An arginine on a surface loop is the landmark of this site, with a proline on one side and two histidines close by on the other. The target is a cupin domain-containing protein from Bacteroidota, and the binder is a 124-residue nanobody. Nothing here is measured in a lab: the structures are predicted, and every effect is judged from those predictions.

Target sequence: MNVFHQLESTPEKEIFGGWFGRMIHGENMTISYFRAKAGSILPRHSHPHEQISTVLEGELELTIGEETRICRLGDVAVIPSNVEHQARALTDVRVMDVFAPVREDYR

Starting nanobody: QVQLQESGGGLVQAGGSLRLSCTVSGRTSSVKAMGWFRQAAGKGREFVAAMLLLSGTIYHTDSVKGRFTISKDSAKNTMYLQMNSLKPEDTAVYYCAHSERSFLEVFDPSNYNWGQGTQVTVSS

Computed backbone of the complex, before any changes:
């Protein structure tokens, strides 16, 4: 396993229409650097992975359970395992997500 | 081949509950996603819920949010749709479906292979 990575040389993967991620996997977690254009929607869904999302650029409307908030640079959200969530890019966005356990489906 | 066997449909009063079951047999290792669609009289098949099997990711259509729950019992190769707080507009033939695609438009009925369907009728 390579322990040093260069993000710009990591391939992008489209995980849902309009959402493109660069993925780095450790033994127990995945970090994903996502980008999306304004207007992109990641539909309401849930998964067993706990997720921490932080906005690196732009404005992201994030719904977790029944709570909705506009997140910007410096805002961090914790999405517990199996909690429904949805995202809408209000501007072009860049977001870093951390998942535990590893997102095997992103490999 | 993958084969689907559905059960659990029937007649129920509004506000009631039903649980649909879908047992999967055959080449089950090829199945990447499973879900439920429904077809009301005179309409096309509408997405209800799906599970991506590798990630455990679950999707539901908005009209069933909070009322329907998809789940799986891997030991029995069986997927369930628990339907609570049923409304007359939920009346339809419900189809279990599977897909072998690794990436798919989860809401698109053309990406799936289908069971025979089971009738759910909700009376007012």
């Amino acid at each position: 396993m390579n322990v040093f990575h260069q993000l710009e040389s990591t391939p992008e993967k489209e995980i849902f229409g309009g959402w493109f991620g660069r993925m780095i996997h450790g033994e127990n977690m995945t970090i994903s650097y996502f980008r999306a254009k304004a207007g992109s929607i990641l539909p309401r869904h849930s998964h067993p992975h706990e997720q921490i999302s932080t906005v690196l650029e732009g404005e992201l409307e994030l719904t977790i359970g029944e709570e909705t908030r506009i997140c910007r640079l410096g805002d961090v959200a914790v999405i517990p395992s199996n909690v429904e969530h949805q995202a809408r890019a209000l501007t072009d966005v860049r977001v870093m997500d951390v998942f535990a356990p590893v997102r095997e489906d992103y490999r | 081949q993958v084969q689907l066997q559905e059960s659990g449909g029937g007649l129920v009063q509004a506000g009631g509950s039903l649980r649909l079951s879908c047992t999967v047999s055959g080449r089950t290792s090829s199945v990447k996603a499973m879900g439920w669609f429904r077809q009301a009289a005179g309409k096309g098949r509408e997405f209800v819920a799906a599970m991506l099997l590798l990630s455990g990711t679950i999707y539901h259509t908005d009209s069933v949010k909070g009322r329907f729950t998809i789940s799986k019992d891997s030991a029995k190769n069986t997927m369930y749709l628990q339907m609570n707080s049923l409304k007359p507009e939920d009346t339809a033939v419900y189809y279990c479906a599977h897909s072998e695609r690794s990436f798919l438009e989860v809401f698109d009925p053309s990406n799936y292979n289908w069971g025979q369907g089971t009738q759910v009728t909700v009376s007012s």

Numbering runs sequentially along each chain, with no antibody scheme. That arginine is target Arg44, and in the starting model it meets the nanobody's framework residues His60, Asp62 and Lys65. Binder CDR2 lies along target His45 and Ser46 and reaches Asp105 on a helix, while CDR3 covers target Ile15, Phe16 and Pro43. Each step makes replacements in the binder and is compared with the working design, meaning the best one so far.

The first step is S55F, in CDR2, where the serine rests against target Asp105. The modelled interface deteriorates sharply. No reliable pose emerges, so there are no new contacts to inspect, but a phenyl ring is probably too large and too nonpolar for this spot beside a carboxylate.

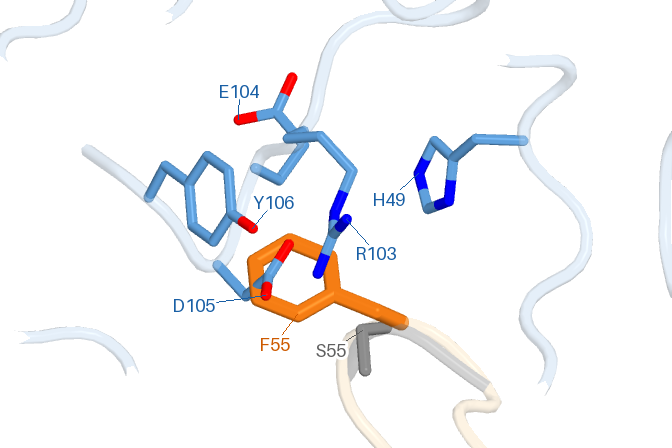
S55F laid onto the earlier design's pose near target His49, Arg103, Asp105 and Tyr106, with the old side chain gray, the new one orange and target residues blue. Each close-up shows one of several predicted models, with close polar atoms joined by dashes; the text follows the consensus of the predictions, so the two can differ.

Next comes E105D, which shortens a CDR3 glutamate that has no stable contact with the target. The modelled interface improves, and this becomes the working design. The new aspartate only grazes target Phe16, while over in CDR2, Leu54 gains packing against target Glu104. Since the charge is unchanged, the benefit may be indirect, with the shorter side chain letting the loops settle differently.

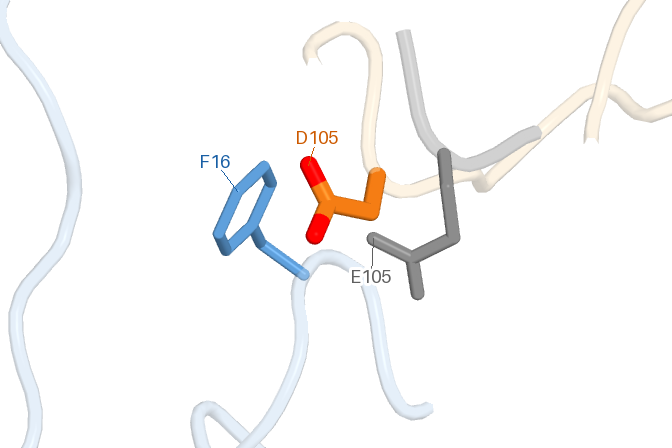
E105D beside target Phe16.

F107Y adds a hydroxyl to the CDR3 ring that lies against target Phe16 and Pro43. Here the modelled interface deteriorates. The tyrosine holds on to Pro43 but no longer packs against Phe16. A polar tip is plausibly unwelcome between these nonpolar neighbours, and the phenylalanine stays.

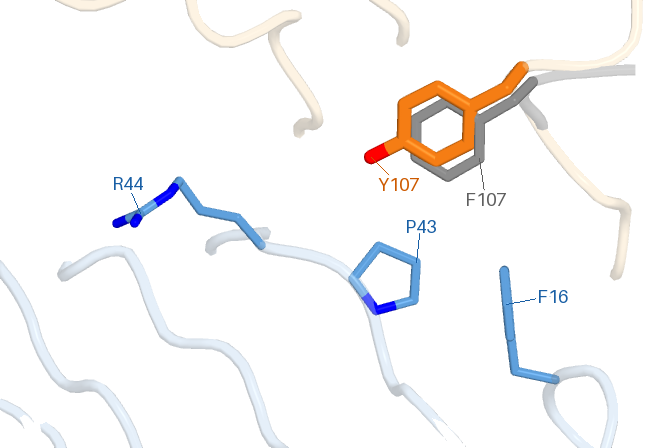
F107Y with target Phe16, Pro43 and Arg44.

S55I puts a branched aliphatic group in place of the CDR2 serine that touches target Asp105. The result is a severe deterioration of the modelled interface, with no dependable pose. Both an aromatic and an aliphatic side chain have now done poorly here, which suggests that the position needs something small, polar or both.

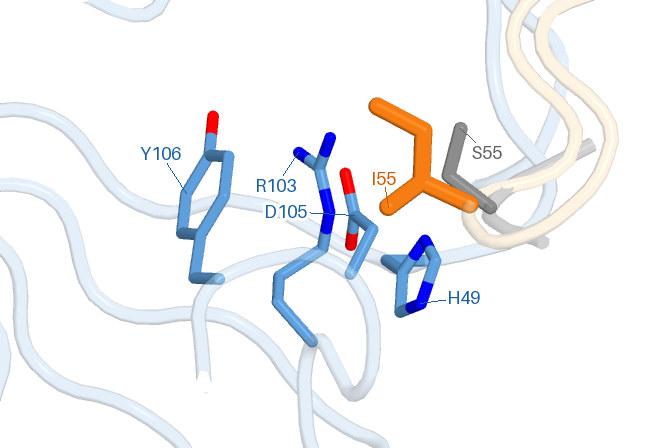
S55I laid onto the earlier design's pose, with target His49, Arg103, Asp105 and Tyr106.

F107G removes the whole side chain that CDR3 sets against target Phe16 and Pro43. The modelled interface deteriorates badly, and the binder cannot be placed with confidence. The ring is likely one of the main hydrophobic anchors. Glycine offers no substitute surface and may loosen the loop as well.

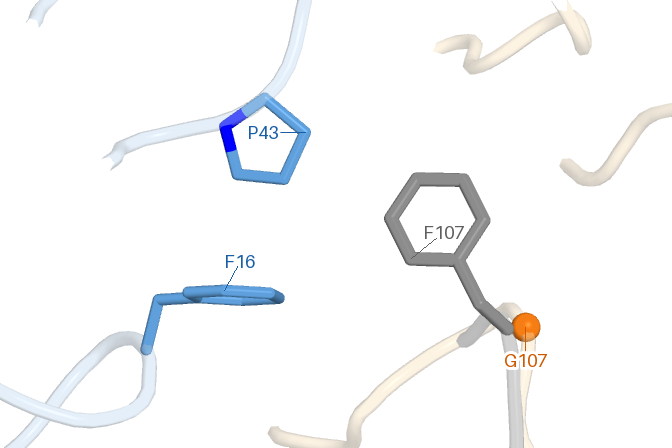
F107G with target Phe16 and Pro43.

In CDR2, Y59D exchanges the tyrosine that leans on target His45 for a short acid. A large deterioration of the modelled interface follows, again without a trustworthy pose. An aspartate could in principle pair with a histidine, but what this position seems to supply is a broad ring to pack against the imidazole.

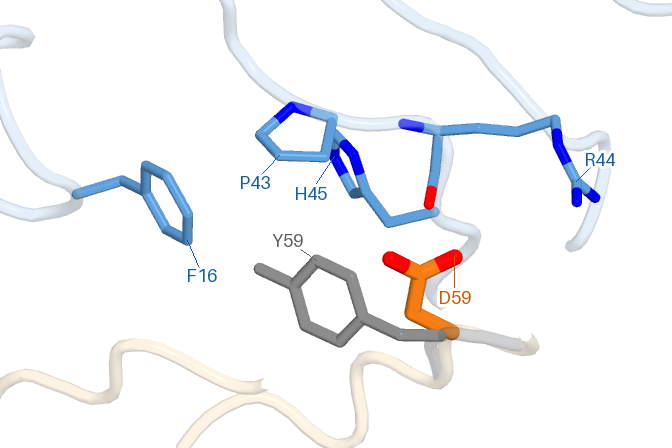
Y59D laid onto the earlier design's pose, with target Phe16, Pro43, Arg44 and His45.

The next step, G56P, alters a CDR2 glycine that lightly brushes target Ser46, His47 and Pro48. The modelled interface deteriorates steeply, and no convincing pose is found. Proline restricts the backbone and removes its amide hydrogen, which could distort the turn that presents the neighbouring residues to the target.

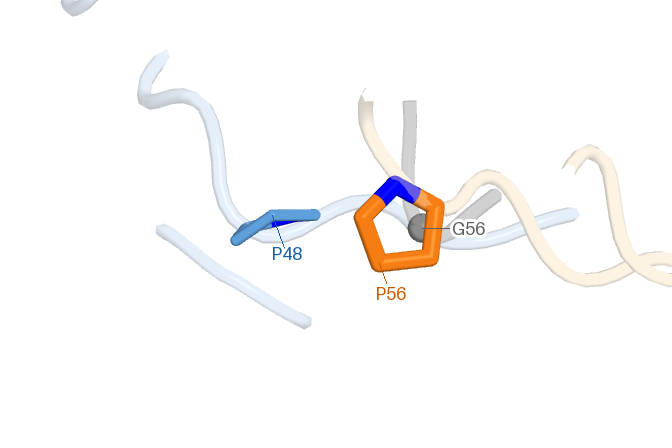
G56P beside target Pro48.

S30G/G56D makes two replacements at once. Binder Ser30, in CDR1, has no lasting contact with the target, and Gly56 skims target Ser46, His47 and Pro48. With this pair the modelled interface improves, so both enter the working design. Gly30 still makes no consistent contact, whereas Asp56 packs against Pro48. Aspartate suits many turns and may add surface without upsetting this one, but neither replacement is tried alone, so the gain belongs to the pair.

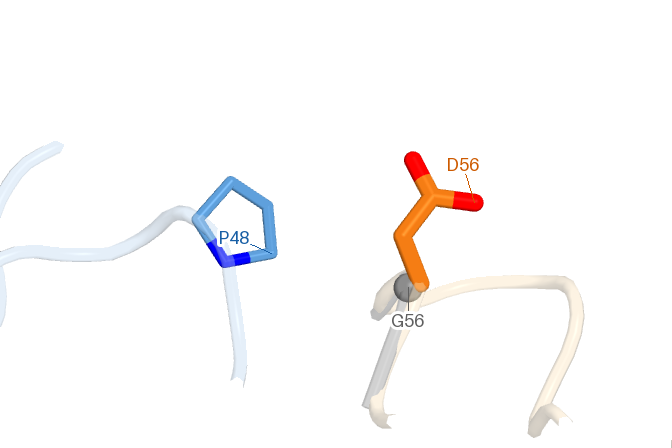
G56D, one of the two replacements in this step, beside target Pro48.

I58Y enlarges a CDR2 residue whose backbone forms a hydrogen bond with the backbone of target Ser46. The modelled interface deteriorates, and the isoleucine is retained. The tyrosine makes the same hydrogen bond, so the contacts do not explain the loss. One possibility is that a β-branched residue better supports the extended backbone used for this pairing.

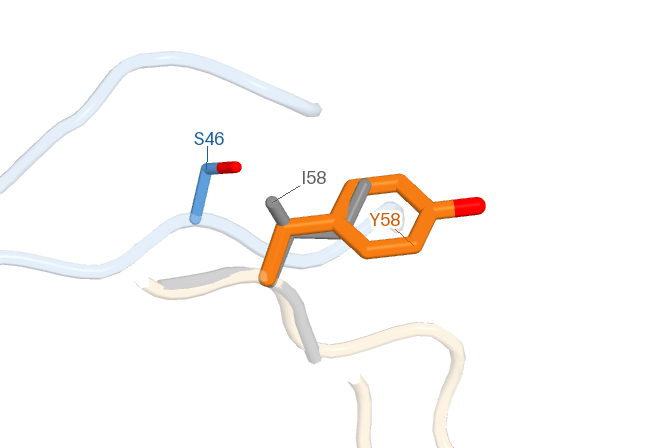
I58Y beside target Ser46.

D105I swaps the binder's CDR3 aspartate, which just grazes target Phe16, for a hydrophobic residue. This time the modelled interface deteriorates heavily. The isoleucine finds no stable contact, and its neighbours shift: binder Leu104 now packs on target Glu14 and Phe16, while binder Phe103 loses target Tyr106. Position 105 appears to matter through the shape of CDR3, and a short polar residue may hold that shape best.

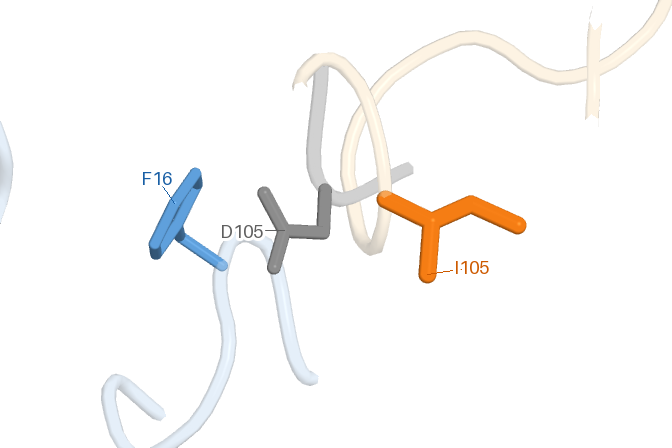
D105I near target Phe16.

One residue earlier in the loop, L104P replaces a leucine that makes only glancing contact with target Phe16. The modelled interface improves, and the proline joins the working design. Its contact with Phe16 is just as faint, so new packing is not the explanation. Proline may instead stiffen CDR3 in a shape that presents binder Phe103 and Phe107 well.

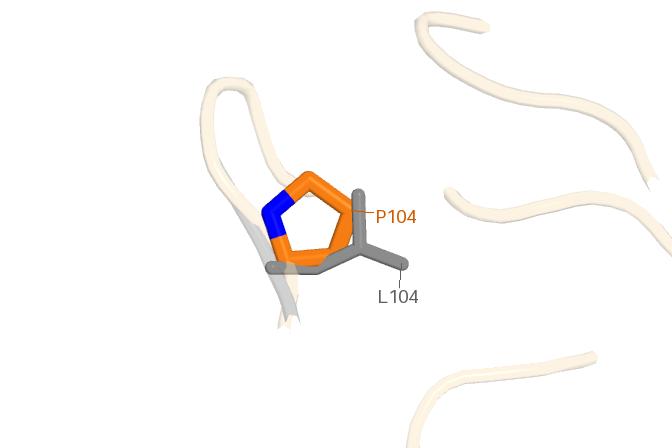
L104P, with no target residue close enough to be drawn.

F107Y is now tried in the updated working design, where the phenylalanine still sits on target Phe16 and Pro43. The modelled interface deteriorates, and the replacement is dropped. This tyrosine keeps both contacts, so the earlier loss of Phe16 packing cannot be the whole story. The hydroxyl is common to both attempts, and it may be costly to accommodate without a good hydrogen-bonding partner.

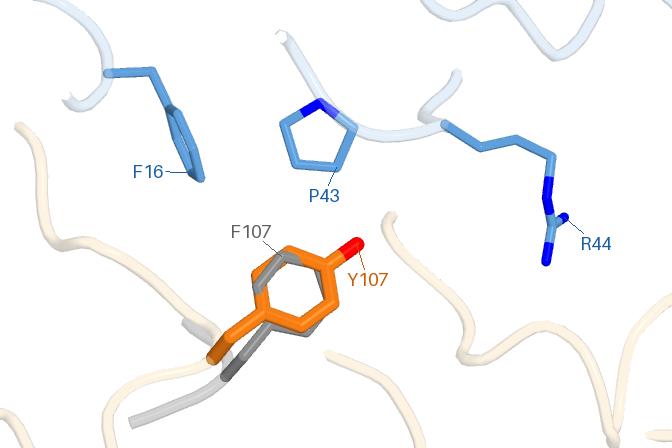
F107Y in the updated design, with target Phe16, Pro43 and Arg44.

Y59I trades the CDR2 ring on target His45 for an aliphatic side chain. The modelled interface suffers a major deterioration, even though the isoleucine still packs against His45. Taken with the aspartate result, this suggests that hydrophobic contact alone is insufficient and that the tyrosine's flat face, reach or hydroxyl is needed.

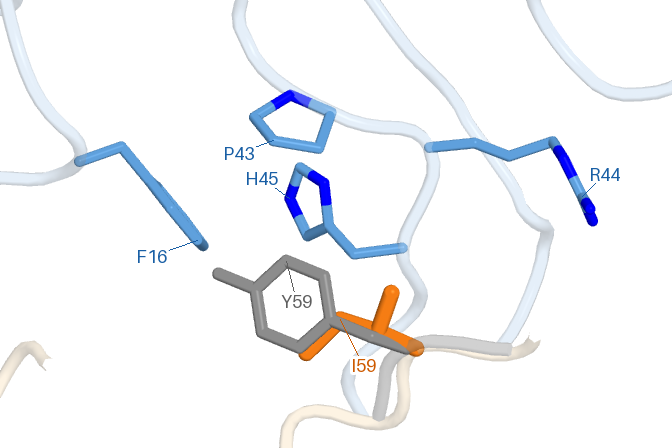
Y59I with target Phe16, Pro43, Arg44 and His45.

F103Y adds a hydroxyl to the binder's other CDR3 phenylalanine, which packs against target Ile15 and Tyr106. The deterioration in the modelled interface is large. The tyrosine touches target Glu14 and Ile15 but gives up Tyr106. The longer, more polar side chain apparently cannot sit where it bridges the target's strand and helix.

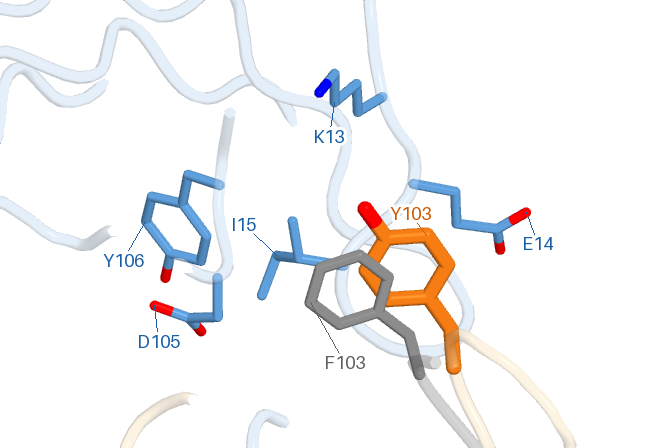
F103Y with target Lys13, Glu14, Ile15, Asp105 and Tyr106.

F103L substitutes a smaller, nonaromatic side chain for the same ring between target Ile15 and Tyr106. The modelled interface deteriorates greatly. The leucine loses both partners and packs against target Phe16 instead. With tyrosine also doing poorly, the position seems to call for phenylalanine's particular size and shape.

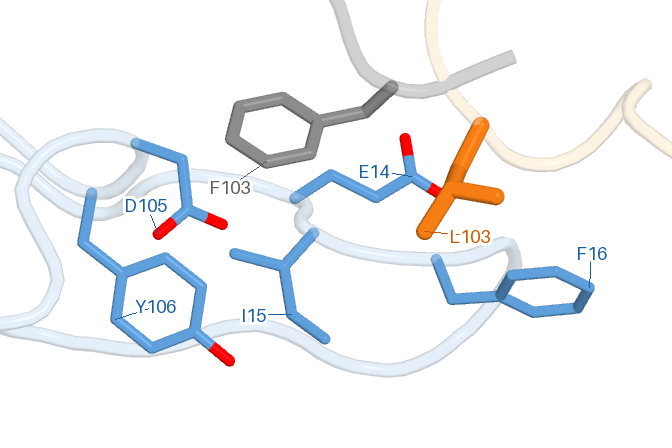
F103L with target Glu14, Ile15, Phe16, Asp105 and Tyr106.

L54K places a positive charge in CDR2, where the leucine lies against target Glu104 and Asp105. The modelled interface deteriorates drastically, and the leucine stays. The lysine packs on both acids and hydrogen-bonds to the backbone of Glu104, but it forms no salt bridge, and binder Phe103 loses target Tyr106. The extra hydrogen bond probably cannot pay for partly burying a charge and disturbing the packing nearby.

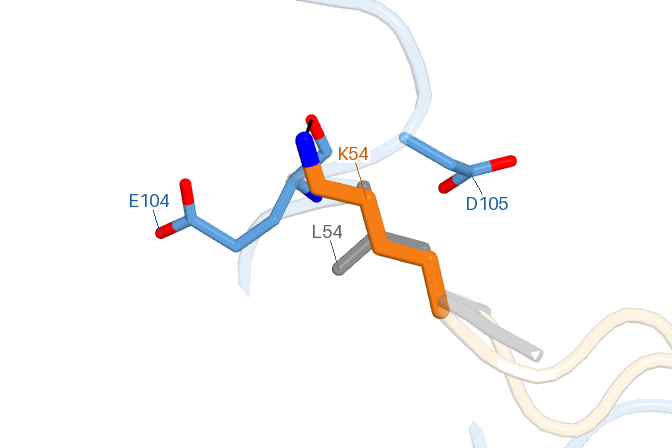
L54K with target Glu104 and Asp105.

The best design overall is the one reached with L104P, carrying S30G/G56D/L104P/E105D. Its modelled interface is greatly improved over the start, though the prediction is only moderately confident and real binding remains unknown.

Final nanobody: QVQLQESGGGLVQAGGSLRLSCTVSGRTSGVKAMGWFRQAAGKGREFVAAMLLLSDTIYHTDSVKGRFTISKDSAKNTMYLQMNSLKPEDTAVYYCAHSERSFPDVFDPSNYNWGQGTQVTVSS

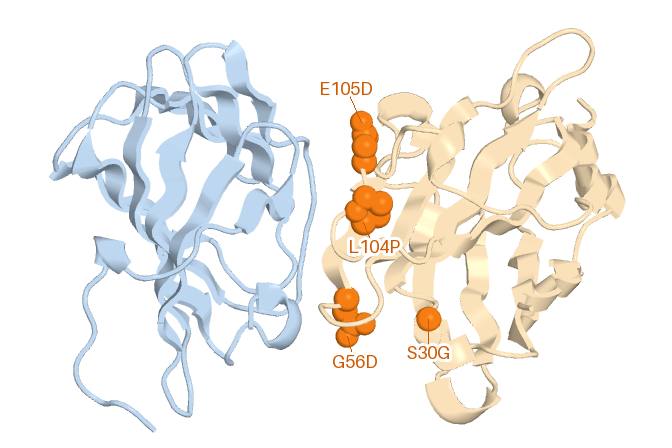
The whole final complex, with the target pale blue, the binder pale orange and the side chains that differ from the start shown as orange spheres.

For this target, the predictions favor three aromatic anchors on the binder: Phe103 against target Ile15 and Tyr106, Phe107 against target Phe16 and Pro43, and Tyr59 against target His45. At the target's acidic helix they favor a nonpolar Leu54 and a small, polar Ser55. They also prefer isoleucine to tyrosine at binder position 58, whose backbone pairs with target Ser46.

In the framework, binder His60 and Asp62 engage target Arg44 through a hydrogen bond involving the backbone and a salt bridge, respectively. Binder Lys65 forms a salt bridge with target Glu66 despite lying close to the like charge of Arg44. These three are never varied, nor is binder Thr57 on target His45, so their importance is untested.

The predicted gains come from positions that start with little or no target contact: proline at binder 104, aspartate at 105, and aspartate at 56 together with glycine at 30. The models argue against adding a hydroxyl to either CDR3 phenylalanine or shrinking any of the three anchors. They also disfavor hydrophobic bulk at binder 55 or 105, proline at 56, and lysine at 54, even with two target acids beside it.